The target here is competence protein ComJ from Haloferula sp. BvORR071, or possibly one domain of it. The binder is an 81-residue minibinder. Both the structures and the binding outcomes below were computed by models; nobody measured any of them.

Target sequence: MNYNSSEPLFHDLYFSYSMFAIFDNAVGLPRVNFTKIHIAQGFGRNESGAWFHTPEEYGMAYLRVAVGPFEPTGEYDRAVSVPFRCVSGQVTLAGPDEGEGDDWTIELAPGDYLLTVAQRITQPEDEDHEAEEEIDLFFEPLAQPASRSEILIADEKMEPPAVLQEDGGIAGK

Starting binder: SLNDSPELVEEARELALQALRAYFAEDGLTVLEILEETSKAGRKFLVVEYRVRTEEGIFNIRVMAFHDDEGFYIFTAPLPN

Predicted complex (target, then binder):
Amino acid sequence: MNYNSSEPLFHDLYFSYSMFAIFDNAVGLPRVNFTKIHIAQGFGRNESGAWFHTPEEYGMAYLRVAVGPFEPTGEYDRAVSVPFRCVSGQVTLAGPDEGEGDDWTIELAPGDYLLTVAQRITQPEDEDHEAEEEIDLFFEPLAQPASRSEILIADEKMEPPAVLQEDGGIAGK
Amino acid sequence: SLNDSPELVEEARELALQALRAYFAEDGLTVLEILEETSKAGRKFLVVEYRVRTEEGIFNIRVMAFHDDEGFYIFTAPLPN
Repeated sequence: MNYNSSEPLFHDLYFSYSMFAIFDNAVGLPRVNFTKIHIAQGFGRNESGAWFHTPEEYGMAYLRVAVGPFEPTGEYDRAVSVPFRCVSGQVTLAGPDEGEGDDWTIELAPGDYLLTVAQRITQPEDEDHEAEEEIDLFFEPLAQPASRSEILIADEKMEPPAVLQEDGGIAGK
Repeated sequence: SLNDSPELVEEARELALQALRAYFAEDGLTVLEILEETSKAGRKFLVVEYRVRTEEGIFNIRVMAFHDDEGFYIFTAPLPN
């Protein structure tokens, strides 16, 4: 059953190496080679997947996923929107080190979306605490594919170019 | 898993070194010396962290090489000093 509910879904996800991924479950982890531009803009994507950088390097993300337009739930440190196509009816959210946290697979009606990923630090890493973040994800259904990504909110660690790199760079061998 | 295959780990290390050199070559720079190298092999990723000398100074770089049924994919990121 594909979700078309207005009720958000919640899950915890460990992230590492300042990144996590969202991808169509049938396509798998996004085949993206990060260049200097991708690092500076905070994401790398292809048609049915993306890697997003996180403001903290390692920690726990408390994810909130909603189907619908971007509706902020508070102040954010980062917010990025990208085109996203769901083909299989299932989307997976995962950190790069799958053995430390549970990947999360949700049902999502096939189609084109504007995916907004909005992040806030709720506990920065320090001597006594690992980092914690809240990450709100909005899958806005579109009648036609979106043509471009957008940096809605940038923090001091980002230097997005005037024209974002939409391609995932040259694949390795 | 990658960490159960010494052959894949060795291949990933070779590709990580190539990616490190390519990272600087994009700016016309050469890796003159690798001062430090540490690595960790996980199920899908080899992570290598390098401290290197170039014509423009010393940099810390992380390269992550991951493997799937179509080959290796590389993530390269500068690290703070």

The site on the target is mostly loop. Leu29 to Thr35 form one long stretch, with Tyr17, Glu57, Tyr58 and the acidic run Asp97, Glu98 and Glu100 nearby. Met19 and Trp51 sit on strands and offer greasy surface, while Lys36 and Ile39 come from a helix. So the site mixes a hydrophobic patch, a positive spot at Arg31 and a negative edge around residues 97 to 100.

The starting binder met it with strand 4 in the middle. Its Phe75 packed against the target's Met19, Phe34 and Trp51, and its Ile74 made backbone hydrogen bonds to Asn33 and Phe34. Asp68 and Glu70 formed salt bridges with Arg31, Arg43 and Lys44 did the same with Glu98, and Arg62 paired with Glu57. Each variant below carried its swaps on the best design so far, which I'll call the reference.

The first variant took Tyr73 to Gln, on strand 4. Relative to the reference, the swap was predicted to disfavor complex formation with the target. Tyr73 had packed on the target's Arg31 and hydrogen-bonded to it; Gln73 kept some packing but lost the hydrogen bond. The pose also shifted, and Lys40 picked up a salt bridge with Asp97 while Asp27 lost its own with Lys36. A likely reason is that Gln, with no aromatic ring, covered Arg31 less well. The reference stayed as it was.

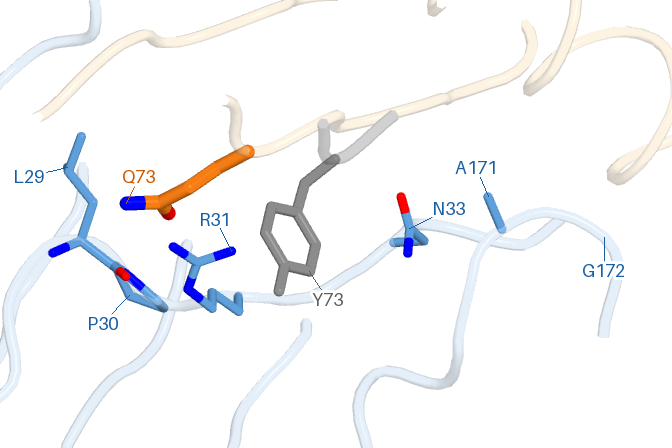
Close-up of Tyr73 to Gln, with the old side chain in gray, the new one in orange and target residues, including Leu29, Arg31 and Asn33, in blue. In every panel, a dashed line is a polar contact in that particular model; the discussion ignores those that don't recur across predictions.

Next came a pair, Glu26 to Phe on helix 1 and Phe75 to Leu on strand 4. Carrying both, the binder was predicted to bind worse than the reference. Glu26 had only grazed the target's Lys36, and Phe26 made no lasting contact at all. Leu75 still touched Met19, Phe34 and Trp51, though a smaller, non-aromatic side chain probably filled that pocket less well. Since the swaps came together, the blame can't be divided. The reference was kept.

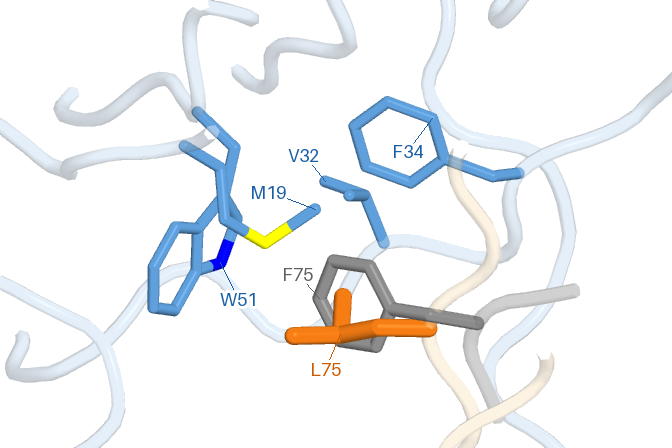
Close-up of Phe75 to Leu, with the target's Met19, Val32, Phe34 and Trp51.

Another pair followed: Arg43 to Trp in a loop and Val47 to Ile on strand 2. Here's what the two did to this binder, according to the model: they lowered affinity by a large margin. Arg43 had held the target's Glu98 through a salt bridge and a hydrogen bond to its backbone, and Val47 had packed on Tyr17. The model couldn't settle on a docked arrangement for the variant, so there are no new contacts to read. Trp has no charge to offer Glu98, which may be part of it, but the pair wasn't separated. The reference didn't change.

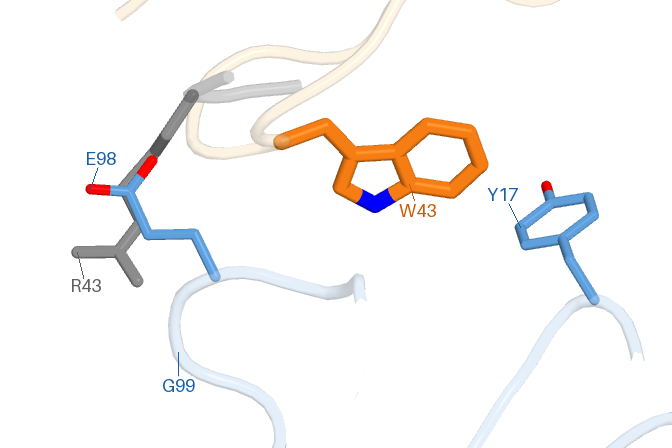
Close-up of Arg43 to Trp, with the target's Tyr17, Glu98 and Gly99.

Then Asp68, in the loop before strand 4, was swapped to Tyr. With that swap, the binder was predicted to bind much more loosely. Asp68 had formed a salt bridge with the target's Arg31. Tyr can't supply the negative charge, which is the likeliest reason, although no dependable pose came out to confirm it. The variant was dropped.

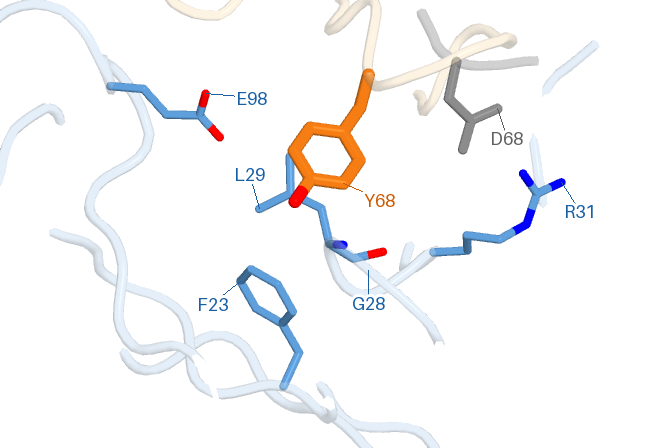
Close-up of Asp68 to Tyr, with the variant laid onto the earlier design's pose, near the target's Leu29, Arg31 and Glu98.

The same loop position came up again with Asp68 to Lys, this time joined by Phe75 to Leu. Relative to the reference, the pair seemed to disfavor complex formation strongly, again as a prediction. Lys68 would put a positive charge where the target already has Arg31, so repulsion is a fair guess. Leu75 also replaced the ring that had packed on Met19, Phe34 and Trp51. The model gave no trustworthy pose, and the two effects can't be pulled apart. The reference held.

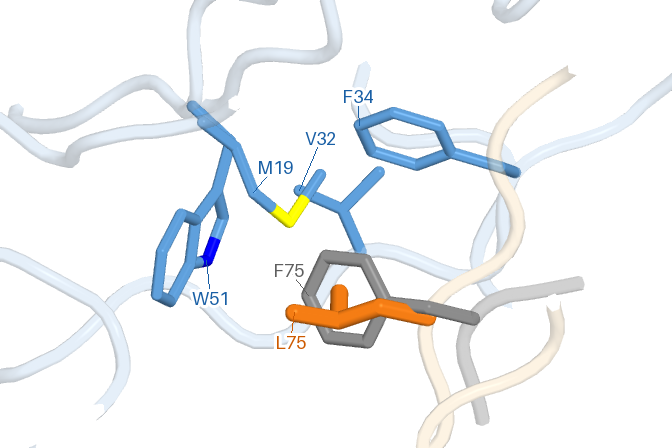
Close-up of Phe75 to Leu from this pair, with the target's Met19, Val32, Phe34 and Trp51.

Lys40 to Tyr was a single swap at the start of strand 1. Carrying it, the binder was predicted to bind worse than the reference. Lys40 had made only slight contact with the target's Tyr17, so little was there to lose on paper. The new pose was too uncertain to interpret. One possibility is that losing a positive charge near the acidic Asp97 and Glu100 hurt, but the contacts don't prove it. The swap wasn't carried forward.

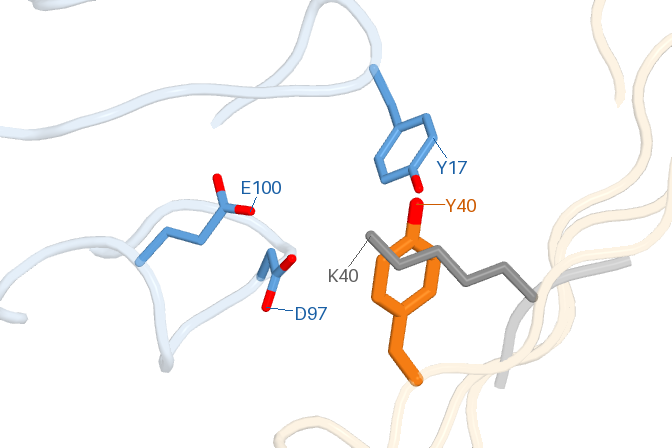
Close-up of Lys40 to Tyr, with the variant laid onto the earlier design's pose, near the target's Tyr17, Asp97 and Glu100.

The next variant paired Met64 to Trp on strand 3 with Gly71 to Asp in a loop. The modelled effect of the pair on this binder was a large drop in affinity. Met64 had packed on the target's Tyr17, while Gly71 had no steady contact. Trp is much bulkier than Met and may not have fitted there, but no reliable pose emerged, and Asp71 could have contributed too. The reference stood.

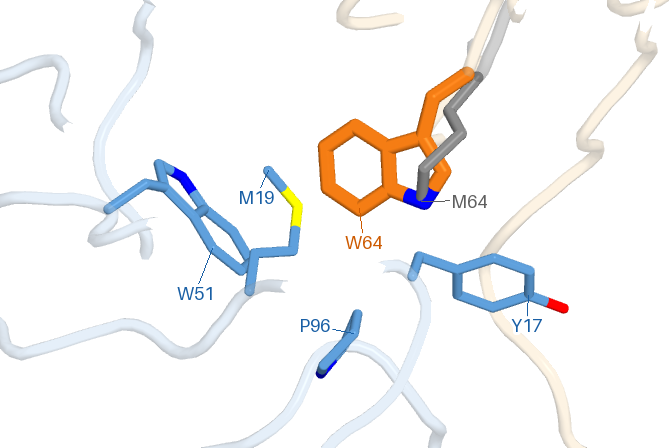
Close-up of Met64 to Trp, with the target's Tyr17, Met19, Trp51 and Pro96.

Glu11 to Trp went onto helix 1, away from the main contacts. After the swap, the binder was predicted to bind far more loosely. Glu11 had no steady contact with the target, and the variant yielded no pose worth reading, so the contacts don't explain this result. The swap was left out.

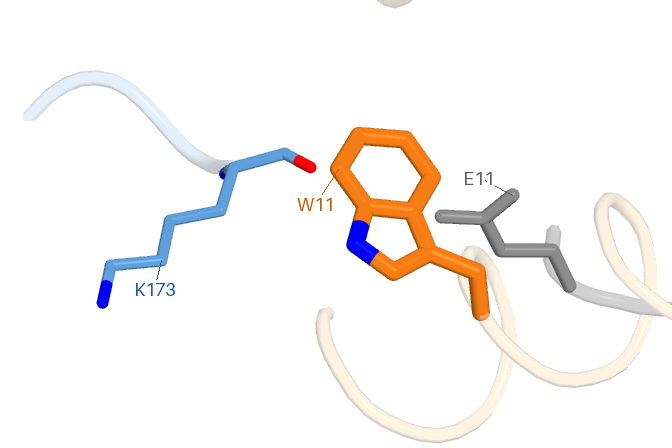
Close-up of Glu11 to Trp, with the variant laid onto the earlier design's pose, near the target's Lys173.

Back on strand 4, Phe75 went to Tyr. Relative to the reference, this swap seemed to favor complex formation with the target, in the model's view. Tyr75 still packed on Met19 and Phe34, gave up Trp51, and gained Ile39 and His53 along with a hydrogen bond to His53. Keeping the ring while adding a polar group that found a partner plausibly helped. The pose shifted as well: Lys40 reached Tyr17 and Asp97, while Asp27 lost its salt bridge with Lys36. Those same Asp27 and Lys44 losses had appeared in the Gln73 variant, so they don't decide the outcome by themselves. Tyr75 became part of the new reference.

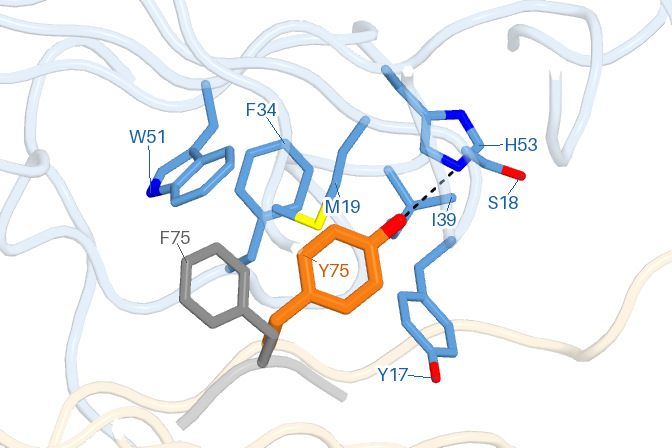
Close-up of Phe75 to Tyr, with target residues including Met19, Phe34, Ile39, Trp51 and His53.

On top of that, Gly42 was swapped to Lys in the loop before strand 2. Carrying Lys42, the binder was predicted to bind better than the reference. Gly42 had barely met the target's Glu98, whereas Lys42 packed on Asp97 and formed a salt bridge with it. Lys40 let go of Asp97 and Tyr17, and Asp27 recovered its salt bridge with Lys36. A positive side chain suits this acidic edge, which is the probable reason. Lys42 joined the reference.

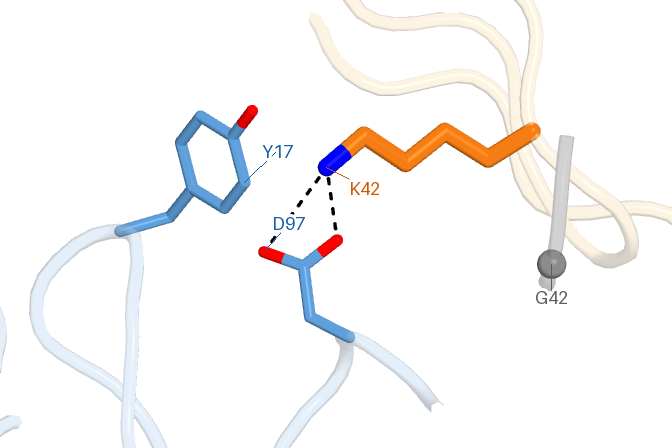
Close-up of Gly42 to Lys, with the old binder laid onto the new pose, near the target's Tyr17 and Asp97.

Tyr75 to Arg tested the central strand 4 position with a charge. The predicted effect on this binder was a large loss of affinity. Arg75 still packed on Met19 and Phe34 but lost Ile39, His53 and the hydrogen bond to His53. Asp69 also lost a salt bridge with Arg31. A charged side chain in a largely greasy pocket is the likely problem. Tyr75 stayed in the reference.

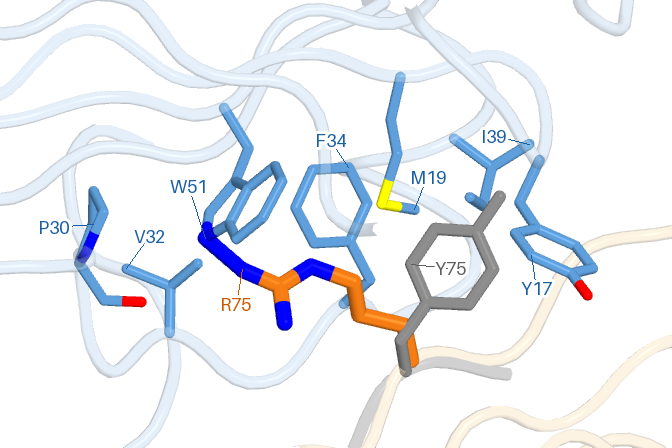
Close-up of Tyr75 to Arg, with target residues including Met19, Phe34, Ile39 and Trp51.

Phe45 to Leu changed a strand 2 residue. After it, the binder was predicted to bind more loosely than the reference. Phe45 had packed on the target's Tyr17 and Pro96; Leu45 only brushed Pro96. The smaller side chain, lacking a ring, probably covered less of that surface. Phe45 was retained.

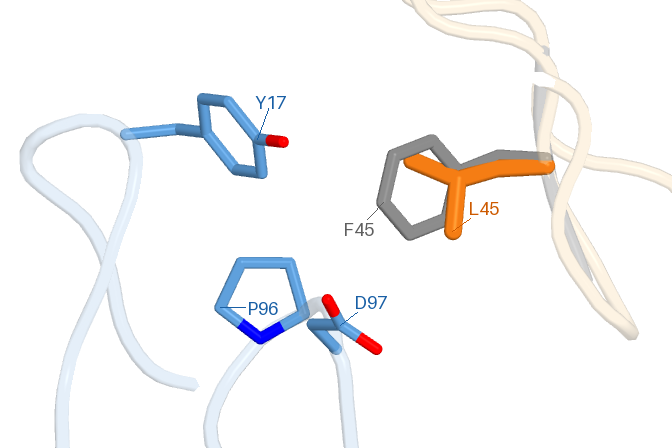
Close-up of Phe45 to Leu, with the target's Tyr17, Pro96 and Asp97.

Pro80 to Glu sat near the binder's C-terminus. Relative to the reference, it seemed to leave complex formation unaffected, by the model's estimate. Pro80 had no steady contact, and Glu80 came only loosely near the target's Lys157. A charge pairing that never firmly formed would be expected to change little. The reference remained as it was.

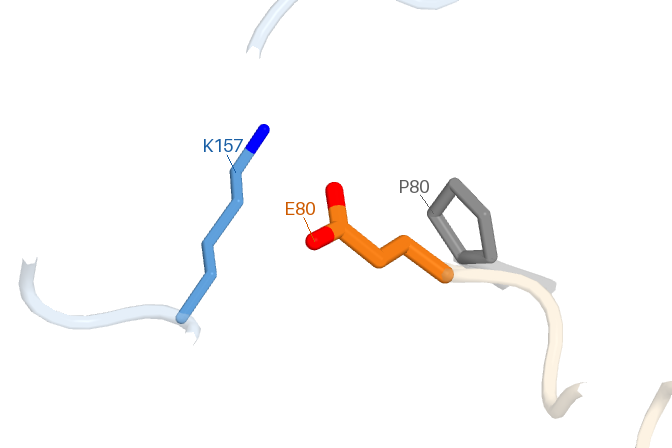
Close-up of Pro80 to Glu, with the target's Lys157.

Two charged residues were then swapped together, Arg62 to Tyr on strand 3 and Glu70 to Tyr in a loop. Carrying both, the binder was predicted to bind far worse than the reference. Tyr62 still packed on Tyr17 but lost the salt bridge with Glu57, and Tyr70 still packed on Arg31 but lost the salt bridge there. Packing survived while charge pairing vanished, which likely explains the drop, though not how it splits between the two. Neither swap was kept.

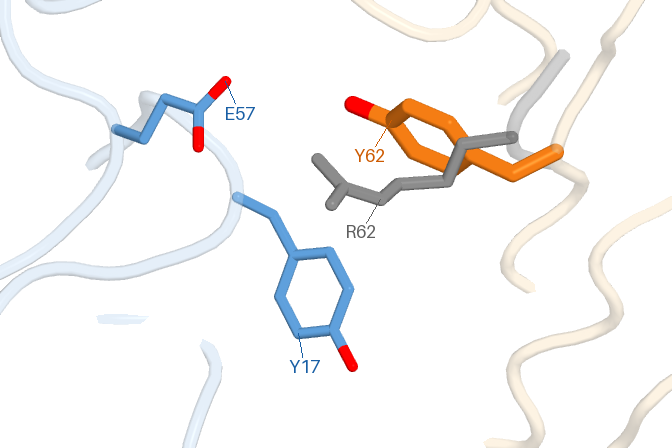
Close-up of Arg62 to Tyr, with the target's Tyr17 and Glu57.

Another strand 4 pair was Tyr75 to Phe with Thr76 to Ile. Here's what the model expected of them: together they raised affinity. Phe75 gave up His53 and Ile39 and packed on Trp51 again, beside Met19 and Phe34. Ile76 made a backbone-to-backbone hydrogen bond with Phe34, where Thr76 had made only slight contact. Tyr73 also gained packing on Val32. The greasier pair may suit this patch better, but neither swap was tested alone. Both entered the reference.

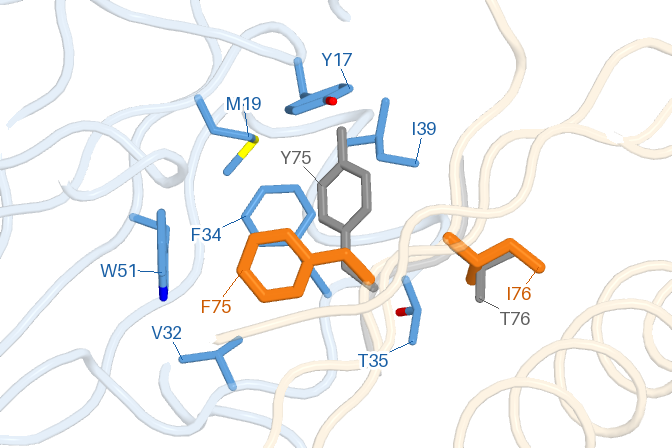
Close-up of Tyr75 to Phe and Thr76 to Ile, with target residues including Met19, Phe34, Ile39 and Trp51.

Tyr73 to Phe and Ala77 to Lys, both on strand 4, came next. After the two swaps, the binder was predicted to bind about as before. Phe73 kept the packing on Arg31 and Val32. Lys77 still packed on Ile39 and added hydrogen bonds to Ser18 and His53 plus a salt bridge with Glu57. Elsewhere, Tyr23 and Arg62 each lost a hydrogen bond, so gains and losses may have cancelled. The reference was unchanged.

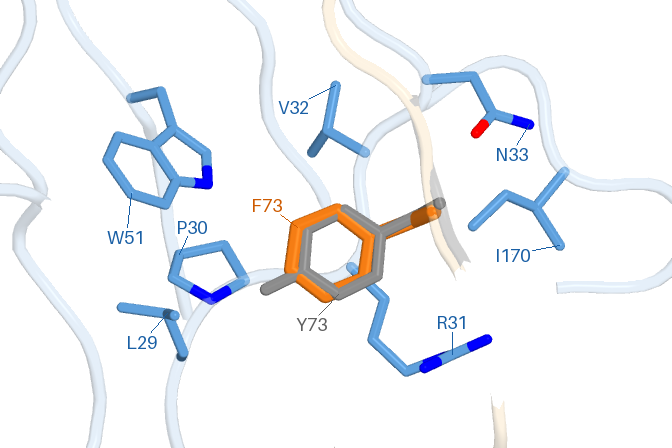
Close-up of Tyr73 to Phe, with target residues including Arg31, Val32 and Trp51.

Asn3 to Glu altered the loop at the N-terminus. Relative to the reference, the swap was predicted to leave complex formation with the target unaffected. Neither Asn3 nor Glu3 held a steady contact, and the only gain was a salt bridge between Arg43 and Glu98. A residue this far from the target had little to act on. It wasn't adopted.

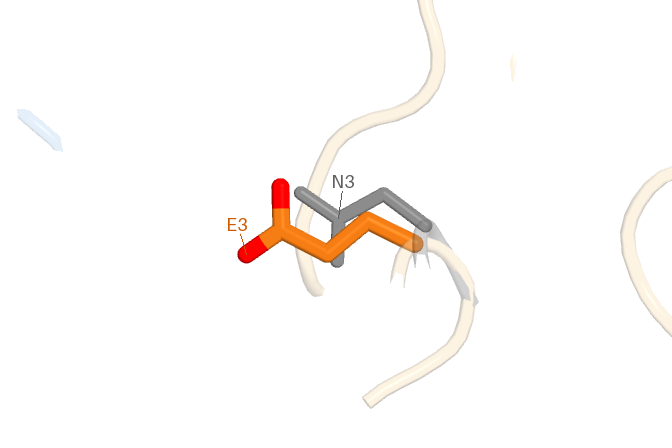
Close-up of Asn3 to Glu, with no target residue close enough to be drawn.

Ile76 to Val was combined with Pro78 to Glu at the end of strand 4. Carrying both, the binder was predicted to bind much worse than the reference. Val76 kept the backbone hydrogen bond with Phe34, but Glu78 lost the light touch Pro78 had on Ile39. Lys42 and Arg62 also lost hydrogen bonds to Tyr17 and Tyr58. A charge beside greasy Ile39 is a plausible culprit, but the pair leaves that open. The reference stayed put.

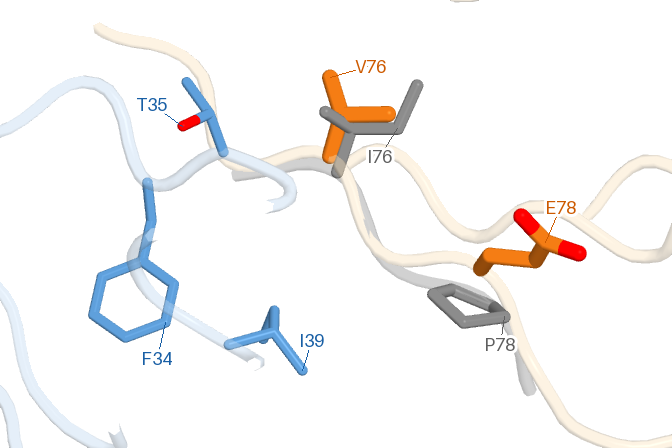
Close-up of Ile76 to Val and Pro78 to Glu, with the target's Phe34, Thr35 and Ile39.

That left the Phe75 and Ile76 variant as the overall best, with a predicted improvement over the starting binder that was large. It differed from the start at just two positions, Lys42 and Ile76, because position 75 had gone from Phe to Tyr and back.

Final binder: SLNDSPELVEEARELALQALRAYFAEDGLTVLEILEETSKAKRKFLVVEYRVRTEEGIFNIRVMAFHDDEGFYIFIAPLPN

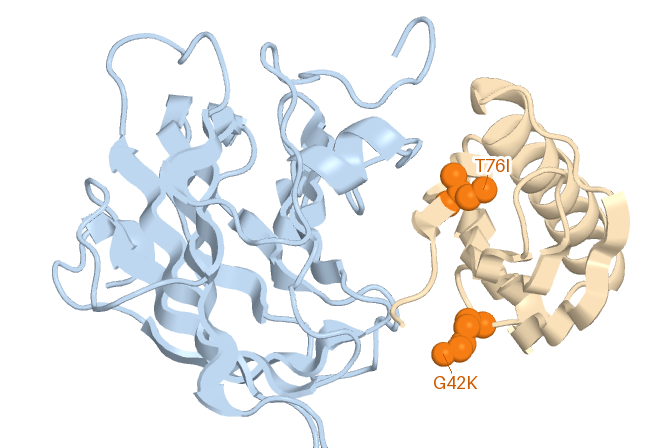
The whole final complex, with the target in pale blue, the binder in pale orange and the side chains that differ from the start as orange spheres.

So what does this target want? The predictions favored an aromatic residue at binder position 75, against the target's Met19 and Phe34. Phe and Tyr both worked there, and which was better may depend on position 76. Arg75 did badly alone, and Leu75 appeared only in pairs that did worse. Ile76 looked good beside Phe75, though its own share is unknown. Position 73 seemed to want a ring over Arg31: Gln cost binding, while Phe was tolerated alongside Lys77. Phe45 was preferred to Leu against Tyr17 and Pro96.

Charge should mirror the target. Asp68 and Glu70 faced Arg31, and both swaps at 68 did badly, though one came with Leu75. Lys42 suited Asp97, and keeping Arg43 and Lys44 near the acidic edge fits the same logic. Arg62 paired with Glu57, but its loss was tested only together with that of Glu70.

The predictions advise against putting charge into the greasy pocket at 75, removing acids that face Arg31, or placing Trp at 11, even though the contacts don't say why. Trp at 43 or 64 is doubtful too, since each was tried only in a pair. Positions 3 and 80 looked free to vary, at least for the Glu swaps tried, and offered little to gain.